Interviewer: The target is a Kazal-like domain-containing protein from Euteleosteomorpha: MPGKPTFFLLLIISCLSNVQGANFKKPACYNYQQPGCPFHFEPVCGSNGVTYTNECVLCDTVRETRKKILIVKHGPC

The starting minibinder is: GDYRIRVRDGDVDIEIIRRGNYLTIIVDVNGVRRSLRIPANVPGFETRAYFPRNHFVRIDRYEDDYEEYFEIYIRRNGEEREYRVDVERLSQ

This is the structural model for those sequences.
């Protein structure tokens, strides 16, 4: 049986520019039941630049607006 | 500076009180009262509160070098109301 030729096929797509610069966290919205958020101040800064008074409030906003909002940091923006 | 804002709309009674370094937000709906204390140096925020009989209140603070105001949104029984309350700024 004849051998197979060796192909030197270099198909490297160098367009994979996954920039490591933002460490936004996905909010843990599965932990919050509708319709009640606690009336507490434990602020989170959303990726939309809005300070939410707590994570539950951010999650309630996500459900109502259907916009993706990540947590930039714990605390106010 | 210190201030007191009061918005009454039917069964909803909202007070926003600044004293020194803190804001106190008080929402009363049909005698169900909730309060929240926030450091006054948080220039903008959004908060939400739900009450019995399908009452919902959202209070947003906006503050920069030139103005401070609150937007108050009330939803109840399919009706929506919105208020803007400006805080007077010292110009001098």
């Amino acid at each position: 049986m004849p051998g197979k030729p060796t192909f030197f096929l270099l198909l490297i797509i160098s367009c994979l520019s996954n920039v490591q610069g933002a460490n936004f966290k996905k909010p843990a919205c599965y932990n919050y039941q509708q319709p009640g958020c606690p009336f507490h101040f434990e602020p989170v800064c959303g990726s939309n630049g809005v300070t939410y008074t707590n994570e539950c409030v951010l999650c309630d906003t996500v459900r109502e607006t259907r916009k993706k909002i990540l947590i930039v940091k714990h605390g106010p923006c | 500076g210190d201030y007191r804002i009061r918005v009454r709309d039917g069964d909803v009674d909202i007070e926003i009180i600044r004293r020194g370094n803190y804001l106190t937000i008080i929402v009363d709906v049909n005698g169900v009262r909730r309060s929240l204390r926030i450091p006054a140096n948080v220039p903008g925020f959004e908060t939400r509160a739900y009450f019995p009989r399908n009452h919902f209140v959202r209070i947003d603070r906006y503050e920069d070098d030139y103005e401070e105001y609150f937007e108050i949104y009330i939803r109840r029984n399919g009706e929506e109301r919105e208020y803007r309350v400006d805080v007077e700024r010292l110009s001098q």

Designer: All structures and rankings here are predictions, with no experiment behind them.

Interviewer: How does R34K+G44S+E46K fare?

Designer: It ranks about level, so the parent sequence stays. Binder Lys34 meets target Phe39 as arginine did, and Ser44, like glycine, only grazes target Thr51. Binder position 46 keeps its backbone hydrogen bonds to target Thr51 and Thr53. This strand pairing uses main-chain atoms, which may be why a charge reversal is tolerated.

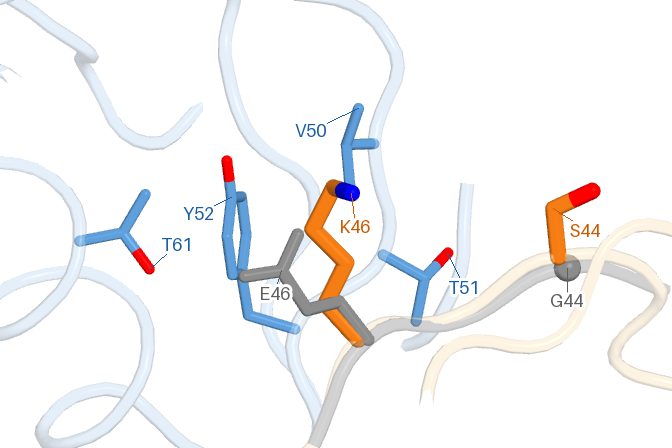
E46K and G44S near target Val50, Thr51, Tyr52 and Thr61, with old side chains gray, new ones orange and target residues blue. Here and below, any dashes link polar atoms that lie close in one sampled model; the text follows the consensus of the predictions, so the two can differ.

Interviewer: What about A49V?

Designer: The ranking holds steady, and the mutation is dropped. The binder's valine touches target Phe39 as alanine did, with no apparent benefit from the extra carbons.

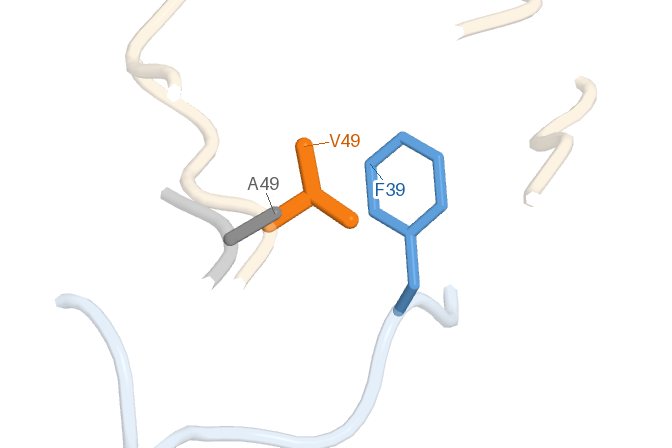
A49V beside target Phe39.

Interviewer: And V27E+E46K+R48P?

Designer: That ranks far lower, with no reliable placement of the binder. Binder Arg48 formed salt bridges with Asp60 and Glu64 on the target's helix; proline has no charge and tends to disrupt strands. The new Glu27 also replaces a hydrophobic residue near target Phe39, so either could be responsible.

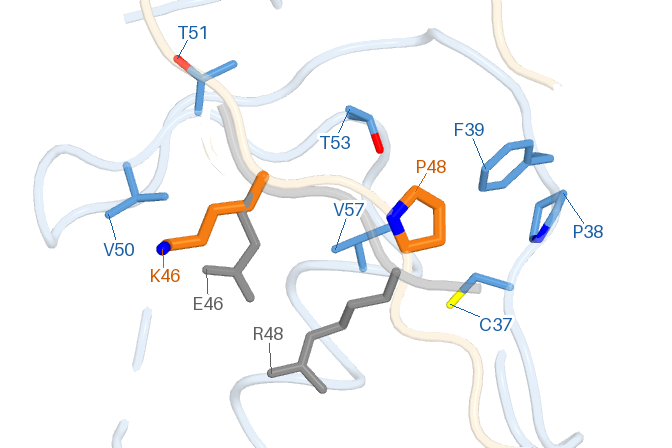
R48P and E46K with target Phe39, Thr51, Thr53 and Val57.

Interviewer: What does T47S do?

Designer: It ranks higher and becomes the parent sequence. Binder Ser47, in the pairing strand, still touches target Thr53 but lacks threonine's hydrogen bond to it. Binder Tyr50 gains contact with target Cys37, though that also happened in the variants that ranked level. Losing a methyl may let the strand settle better, but the contacts don't explain the gain.

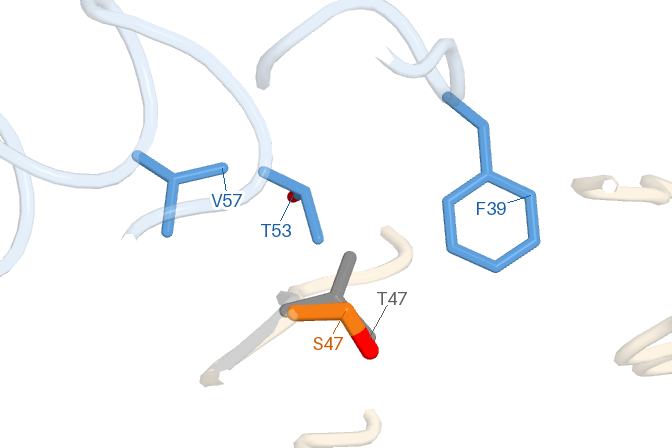
T47S among target Phe39, Thr53 and Val57.

Interviewer: How about E46Q?

Designer: The rank is essentially unchanged, and glutamate stays. The binder's glutamine keeps the backbone pairing and lies against target Val50 and Tyr52. A negative charge seems unnecessary here.

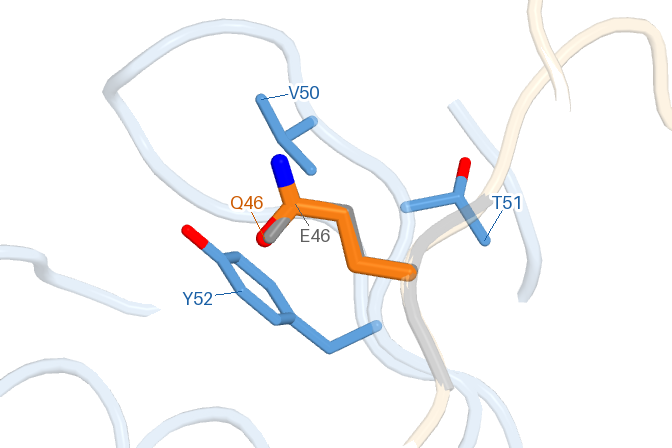
E46Q beside target Val50, Thr51 and Tyr52.

Interviewer: And R48N?

Designer: It is disfavored by the calculation. Binder Asn48 still touches target Val57 and hydrogen-bonds to Asp60, but loses both salt bridges and the hydrogen bond to target Thr61. A short, neutral side chain probably serves this acidic helix less well than a long, positive one.

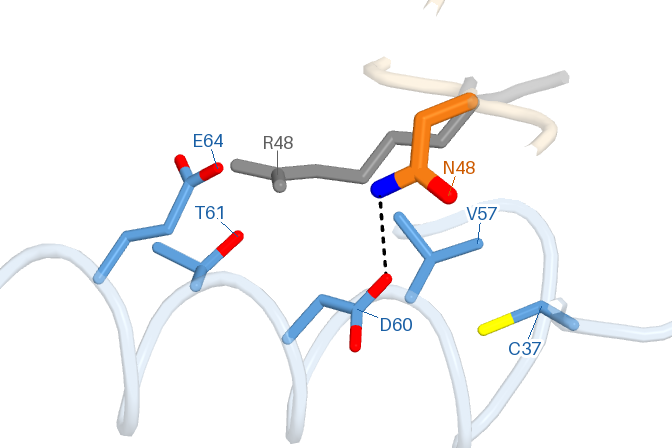
R48N facing target Val57, Asp60, Thr61 and Glu64.

Interviewer: What happens with S35P+P39L+R48H?

Designer: The variant ranks much lower, and no trustworthy complex emerges. Histidine is shorter than the binder's Arg48 and mostly uncharged. The binder also loses Pro39, which lay against target Phe41, and gains a proline within a strand. Any of these could hurt.

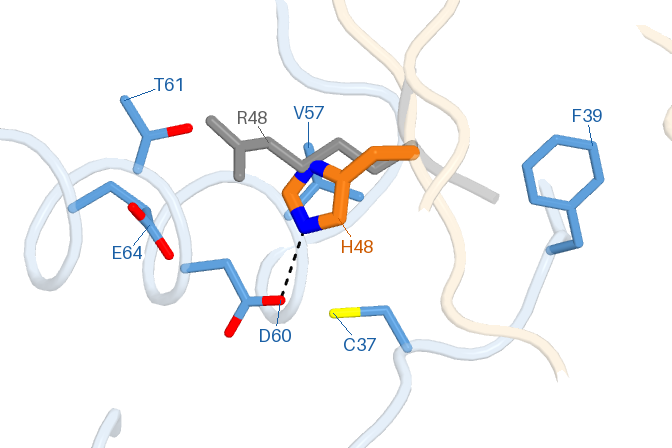
R48H with target Val57, Asp60, Thr61 and Glu64.

Interviewer: What of R34D+S35A+V42F?

Designer: It ties, roughly, with the parent sequence and isn't kept. In a binder loop, Phe42 retains valine's contacts with target Phe41 and Pro76 and adds target Pro43 and Thr51. Binder Asp34 still meets target Phe39, which Ala35 skims as serine did. More contact need not raise the rank.

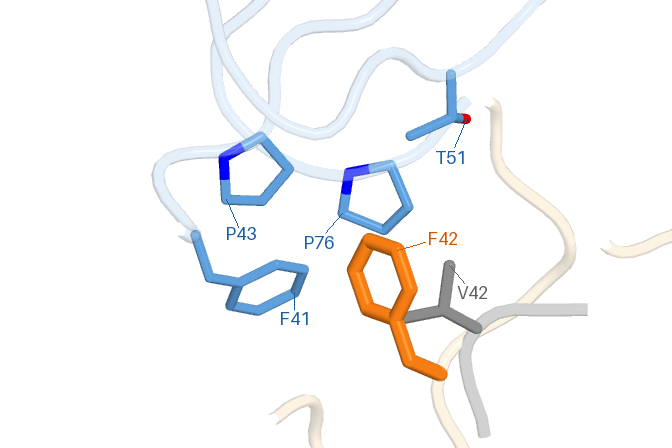
V42F among target Phe41, Pro43, Thr51 and Pro76.

Interviewer: And I25F+L36F+R58K?

Designer: The calculation strongly disfavors it and finds no dependable pose. Binder Leu36 nestled among target Phe39, His40, Phe41 and Thr53. A rigid ring may not fit there, especially with another at binder position 25, near target Phe39. Binder Arg58 only brushed target Glu64.

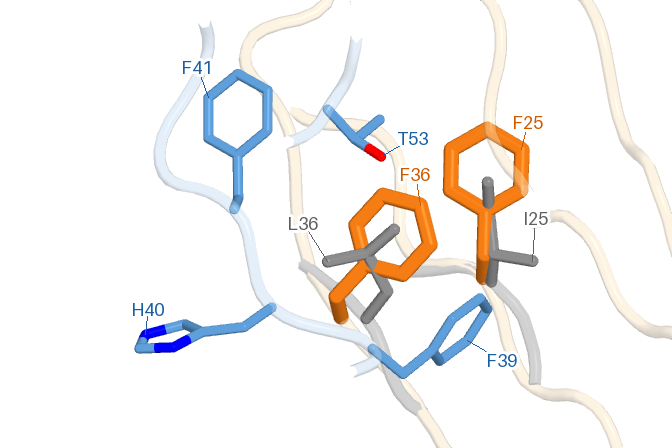
L36F and I25F by target Phe39, His40, Phe41 and Thr53.

Interviewer: How does L36D+I38M+R48Q do?

Designer: It ranks far lower, leaving the binding mode uncertain. Binder Asp36 would bring charge into the target's aromatic patch, while Gln48 cannot form salt bridges with the helix. Methionine also replaces binder Ile38, which touched target Phe41, so the effects can't be separated.

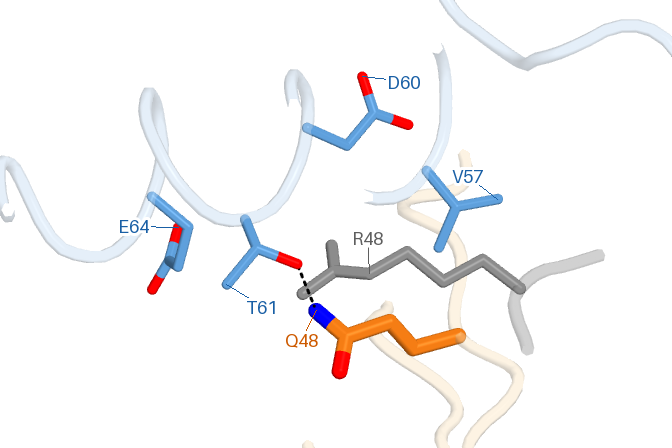
R48Q near target Val57, Asp60, Thr61 and Glu64.

Interviewer: What about V27A+V42A+Y50A?

Designer: This ranks far below the parent sequence. Binder position 27 loses target Phe39, and position 42 loses target Phe41 and Pro76. Binder Tyr50 lay along target Gly36 and Cys37 and hydrogen-bonded to Asp60; alanine merely skims that target loop. Together the truncations probably strip away too much packing.

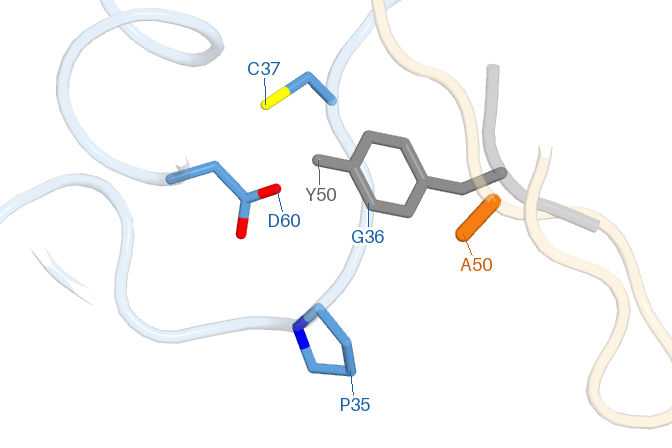
Y50A with target Pro35, Gly36, Cys37 and Asp60.

Interviewer: And P39R+V42I+F45Y?

Designer: It ranks lower. Binder Ile42 keeps valine's partners, and Tyr45 rests on target Thr51 and Thr53 as phenylalanine did. Binder Arg39, however, loses proline's contact with target Phe41. That is the likeliest cause, though it isn't isolated.

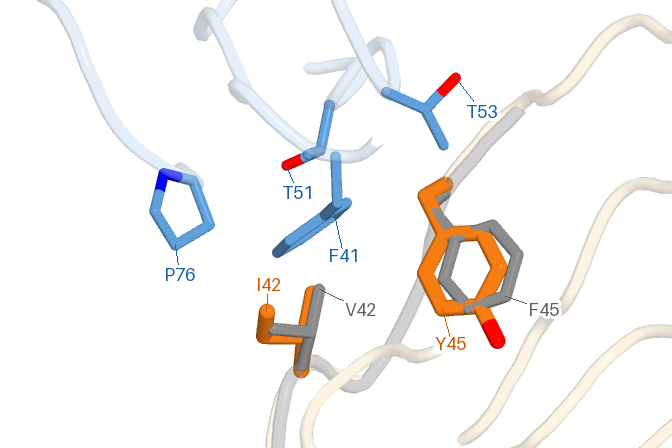
V42I and F45Y with target Phe41, Thr51, Thr53 and Pro76.

Interviewer: Where does L36A+R48F+E71D land?

Designer: It is heavily disfavored, with no convincing docked arrangement. Binder Ala36 would leave a gap beside target Phe39 and Phe41, and Phe48 offers the acidic helix no charge. Binder Glu71 had no lasting target contact, making it a weaker suspect.

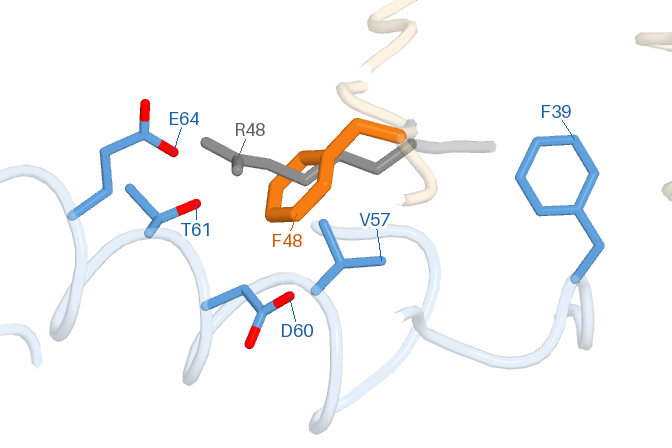
R48F near target Phe39, Val57, Asp60, Thr61 and Glu64.

Interviewer: What about R34I+S47T+E63K?

Designer: The calculation disfavors it. Binder Thr47 regains its hydrogen bond to target Thr53, while binder Tyr50 loses target Cys37. This fits the earlier preference for serine, although binder Ile34, still against target Phe39, or Lys63, off the interface, could contribute.

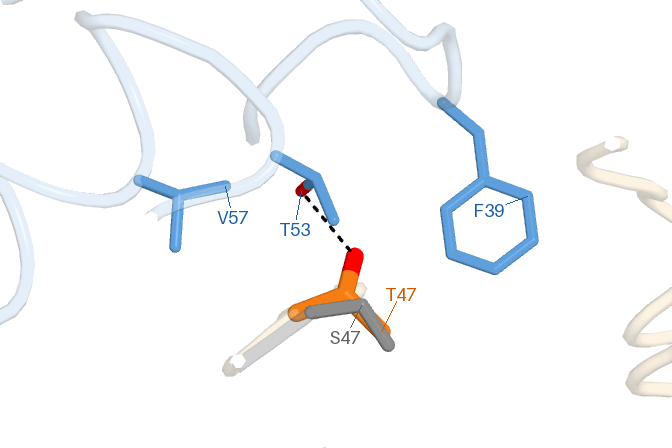
S47T beside target Phe39, Thr53 and Val57.

Interviewer: And I25F+P39L+F45Q?

Designer: It ranks much lower, and the binder's position is unresolved. Polar glutamine replaces the binder ring that covered target Thr51 and Thr53. The other mutations alter binder residues beside target Phe39 and Phe41, and both appeared in earlier low-ranking combinations, so blame stays open.

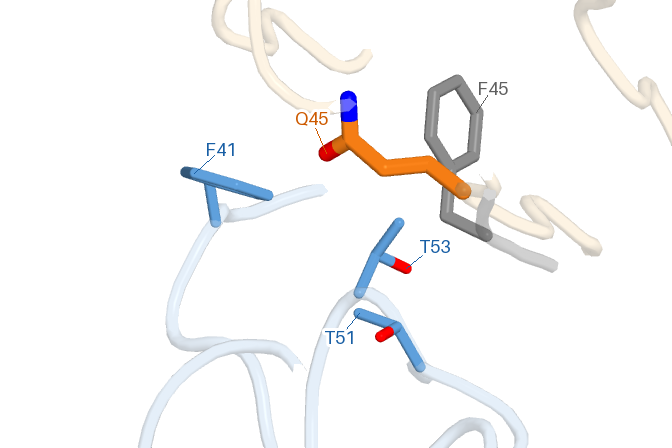
F45Q near target Phe41, Thr51 and Thr53.

Interviewer: How does I25S+L36K+E46D come out?

Designer: It is strongly disfavored, without a credible pose. Binder Lys36 would put a charge among the target's rings, and Ser25 removes hydrophobic bulk nearby. Binder position 46 tolerated lysine and glutamine, but aspartate is shorter and suits strands poorly, so it may matter too.

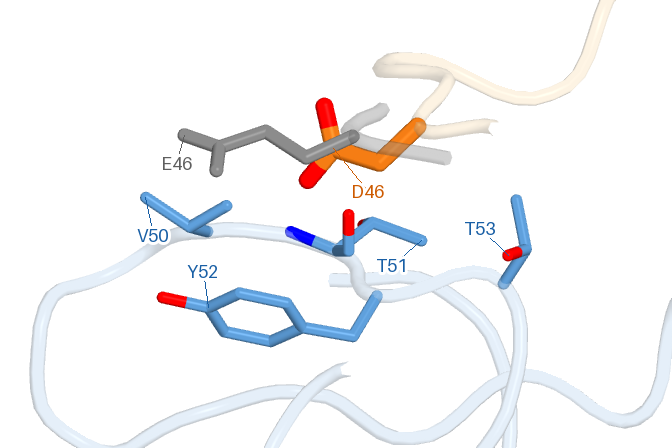
E46D overlaid on the parent's pose, with target Val50, Thr51, Tyr52 and Thr53.

Interviewer: What of S35F+V42W+F45Q?

Designer: The variant ranks far lower, and its docking can't be trusted. The binder again loses its ring over target Thr51 and Thr53. Binder position 42 accepted phenylalanine, but tryptophan may crowd target Phe41 and Pro76, and the binder's Phe35 adds bulk as well.

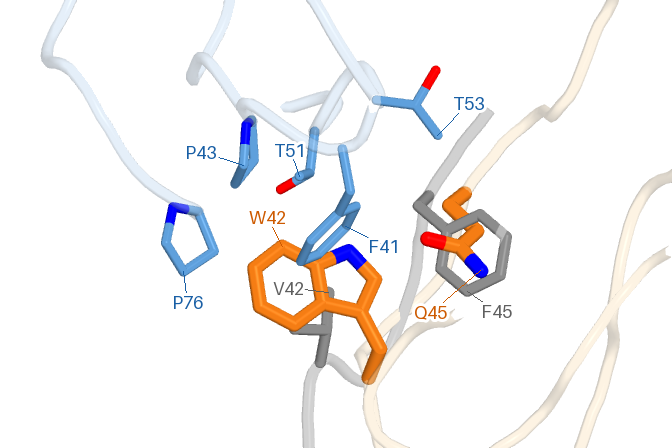
V42W and F45Q with target Phe41, Pro43, Thr51, Thr53 and Pro76.

Interviewer: And S35T+L36M+E88P?

Designer: It is favored by the calculation and becomes the parent sequence. Binder Met36 keeps leucine's contacts with target Phe39, His40, Phe41 and Thr53, and its flexible, sulfur-bearing chain may fit the rings better. Binder Thr35 suits a strand but still only grazes target Phe39, and Pro88 sits in a loop off the interface. With the contacts unchanged, no single mutation earns the credit.

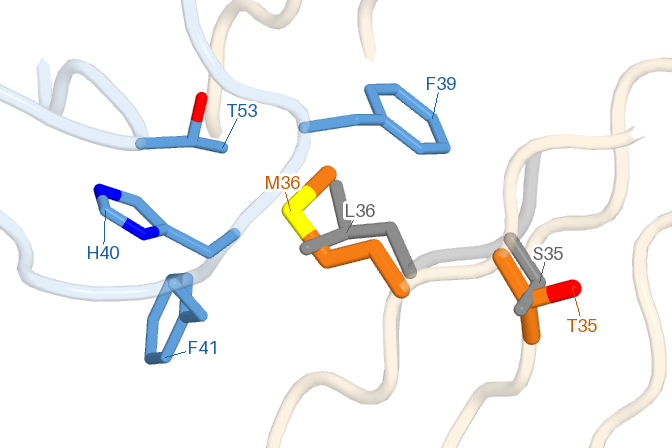
L36M and S35T by target Phe39, His40, Phe41 and Thr53.

Interviewer: What does R34K+F45W+F56M give?

Designer: It ranks higher, and all three mutations are kept. Binder Trp45 offers a broader ring to the same target Thr51 and Thr53, a plausible but unisolated benefit. Binder Lys34 still meets target Phe39, and position 56 stays off the interface. Binder Arg48 loses its hydrogen bond to target Thr61 and its packing against Asp60, yet keeps both salt bridges.

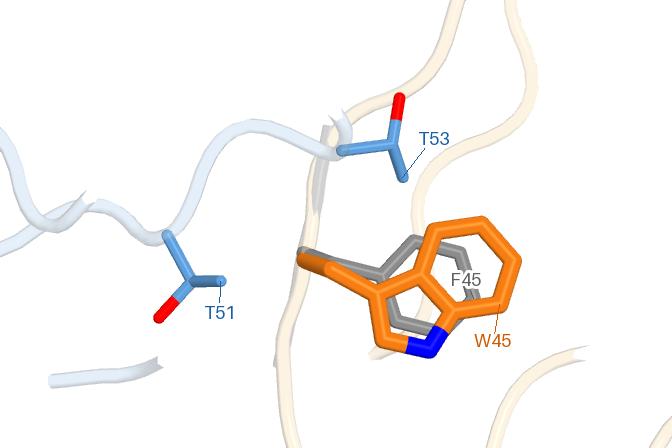
F45W over target Thr51 and Thr53.

Interviewer: Which design is best overall?

Designer: That one, carrying R34K+S35T+L36M+F45W+T47S+F56M+E88P. It ranks far above the start, with a confidently predicted interface: GDYRIRVRDGDVDIEIIRRGNYLTIIVDVNGVRKTMRIPANVPGWESRAYFPRNHMVRIDRYEDDYEEYFEIYIRRNGEEREYRVDVPRLSQ

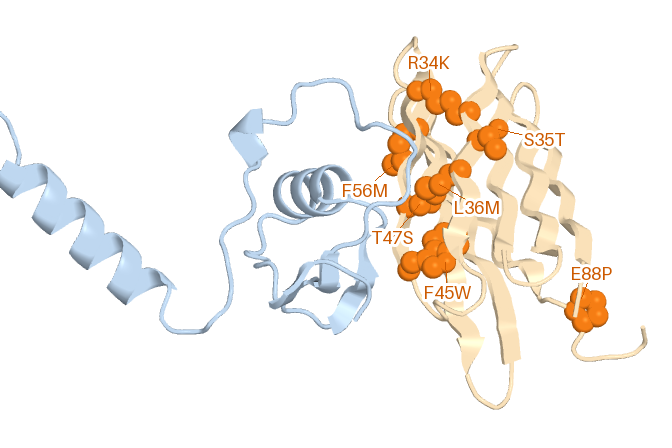
The final complex, target pale blue and binder pale orange, with side chains that differ from the start as orange spheres.

Interviewer: What does this target want from a binder?

Designer: The predictions favor a strand paired with target Thr51 and Thr53 through the backbone of binder position 46, where glutamate, glutamine or lysine can serve. Beside it, they favor an aromatic residue at 45, tryptophan in the best design, and serine over threonine at 47.

For target Phe39 and Phe41, they favor hydrophobic cover from binder Met36 or Leu36, supported by Ile25, Val27, Ile38, Pro39 and a nonpolar residue at 42. For the acidic helix, they favor binder Arg48 reaching target Asp60 and Glu64, with binder Tyr50 hydrogen-bonding to the former and Arg75 pairing with the latter.

The clearest thing to avoid is replacing binder Arg48. Charged, tiny or aromatic residues at binder position 36, glutamine at 45 and loss of Pro39 also look unfavorable, though that evidence comes only from combined mutations.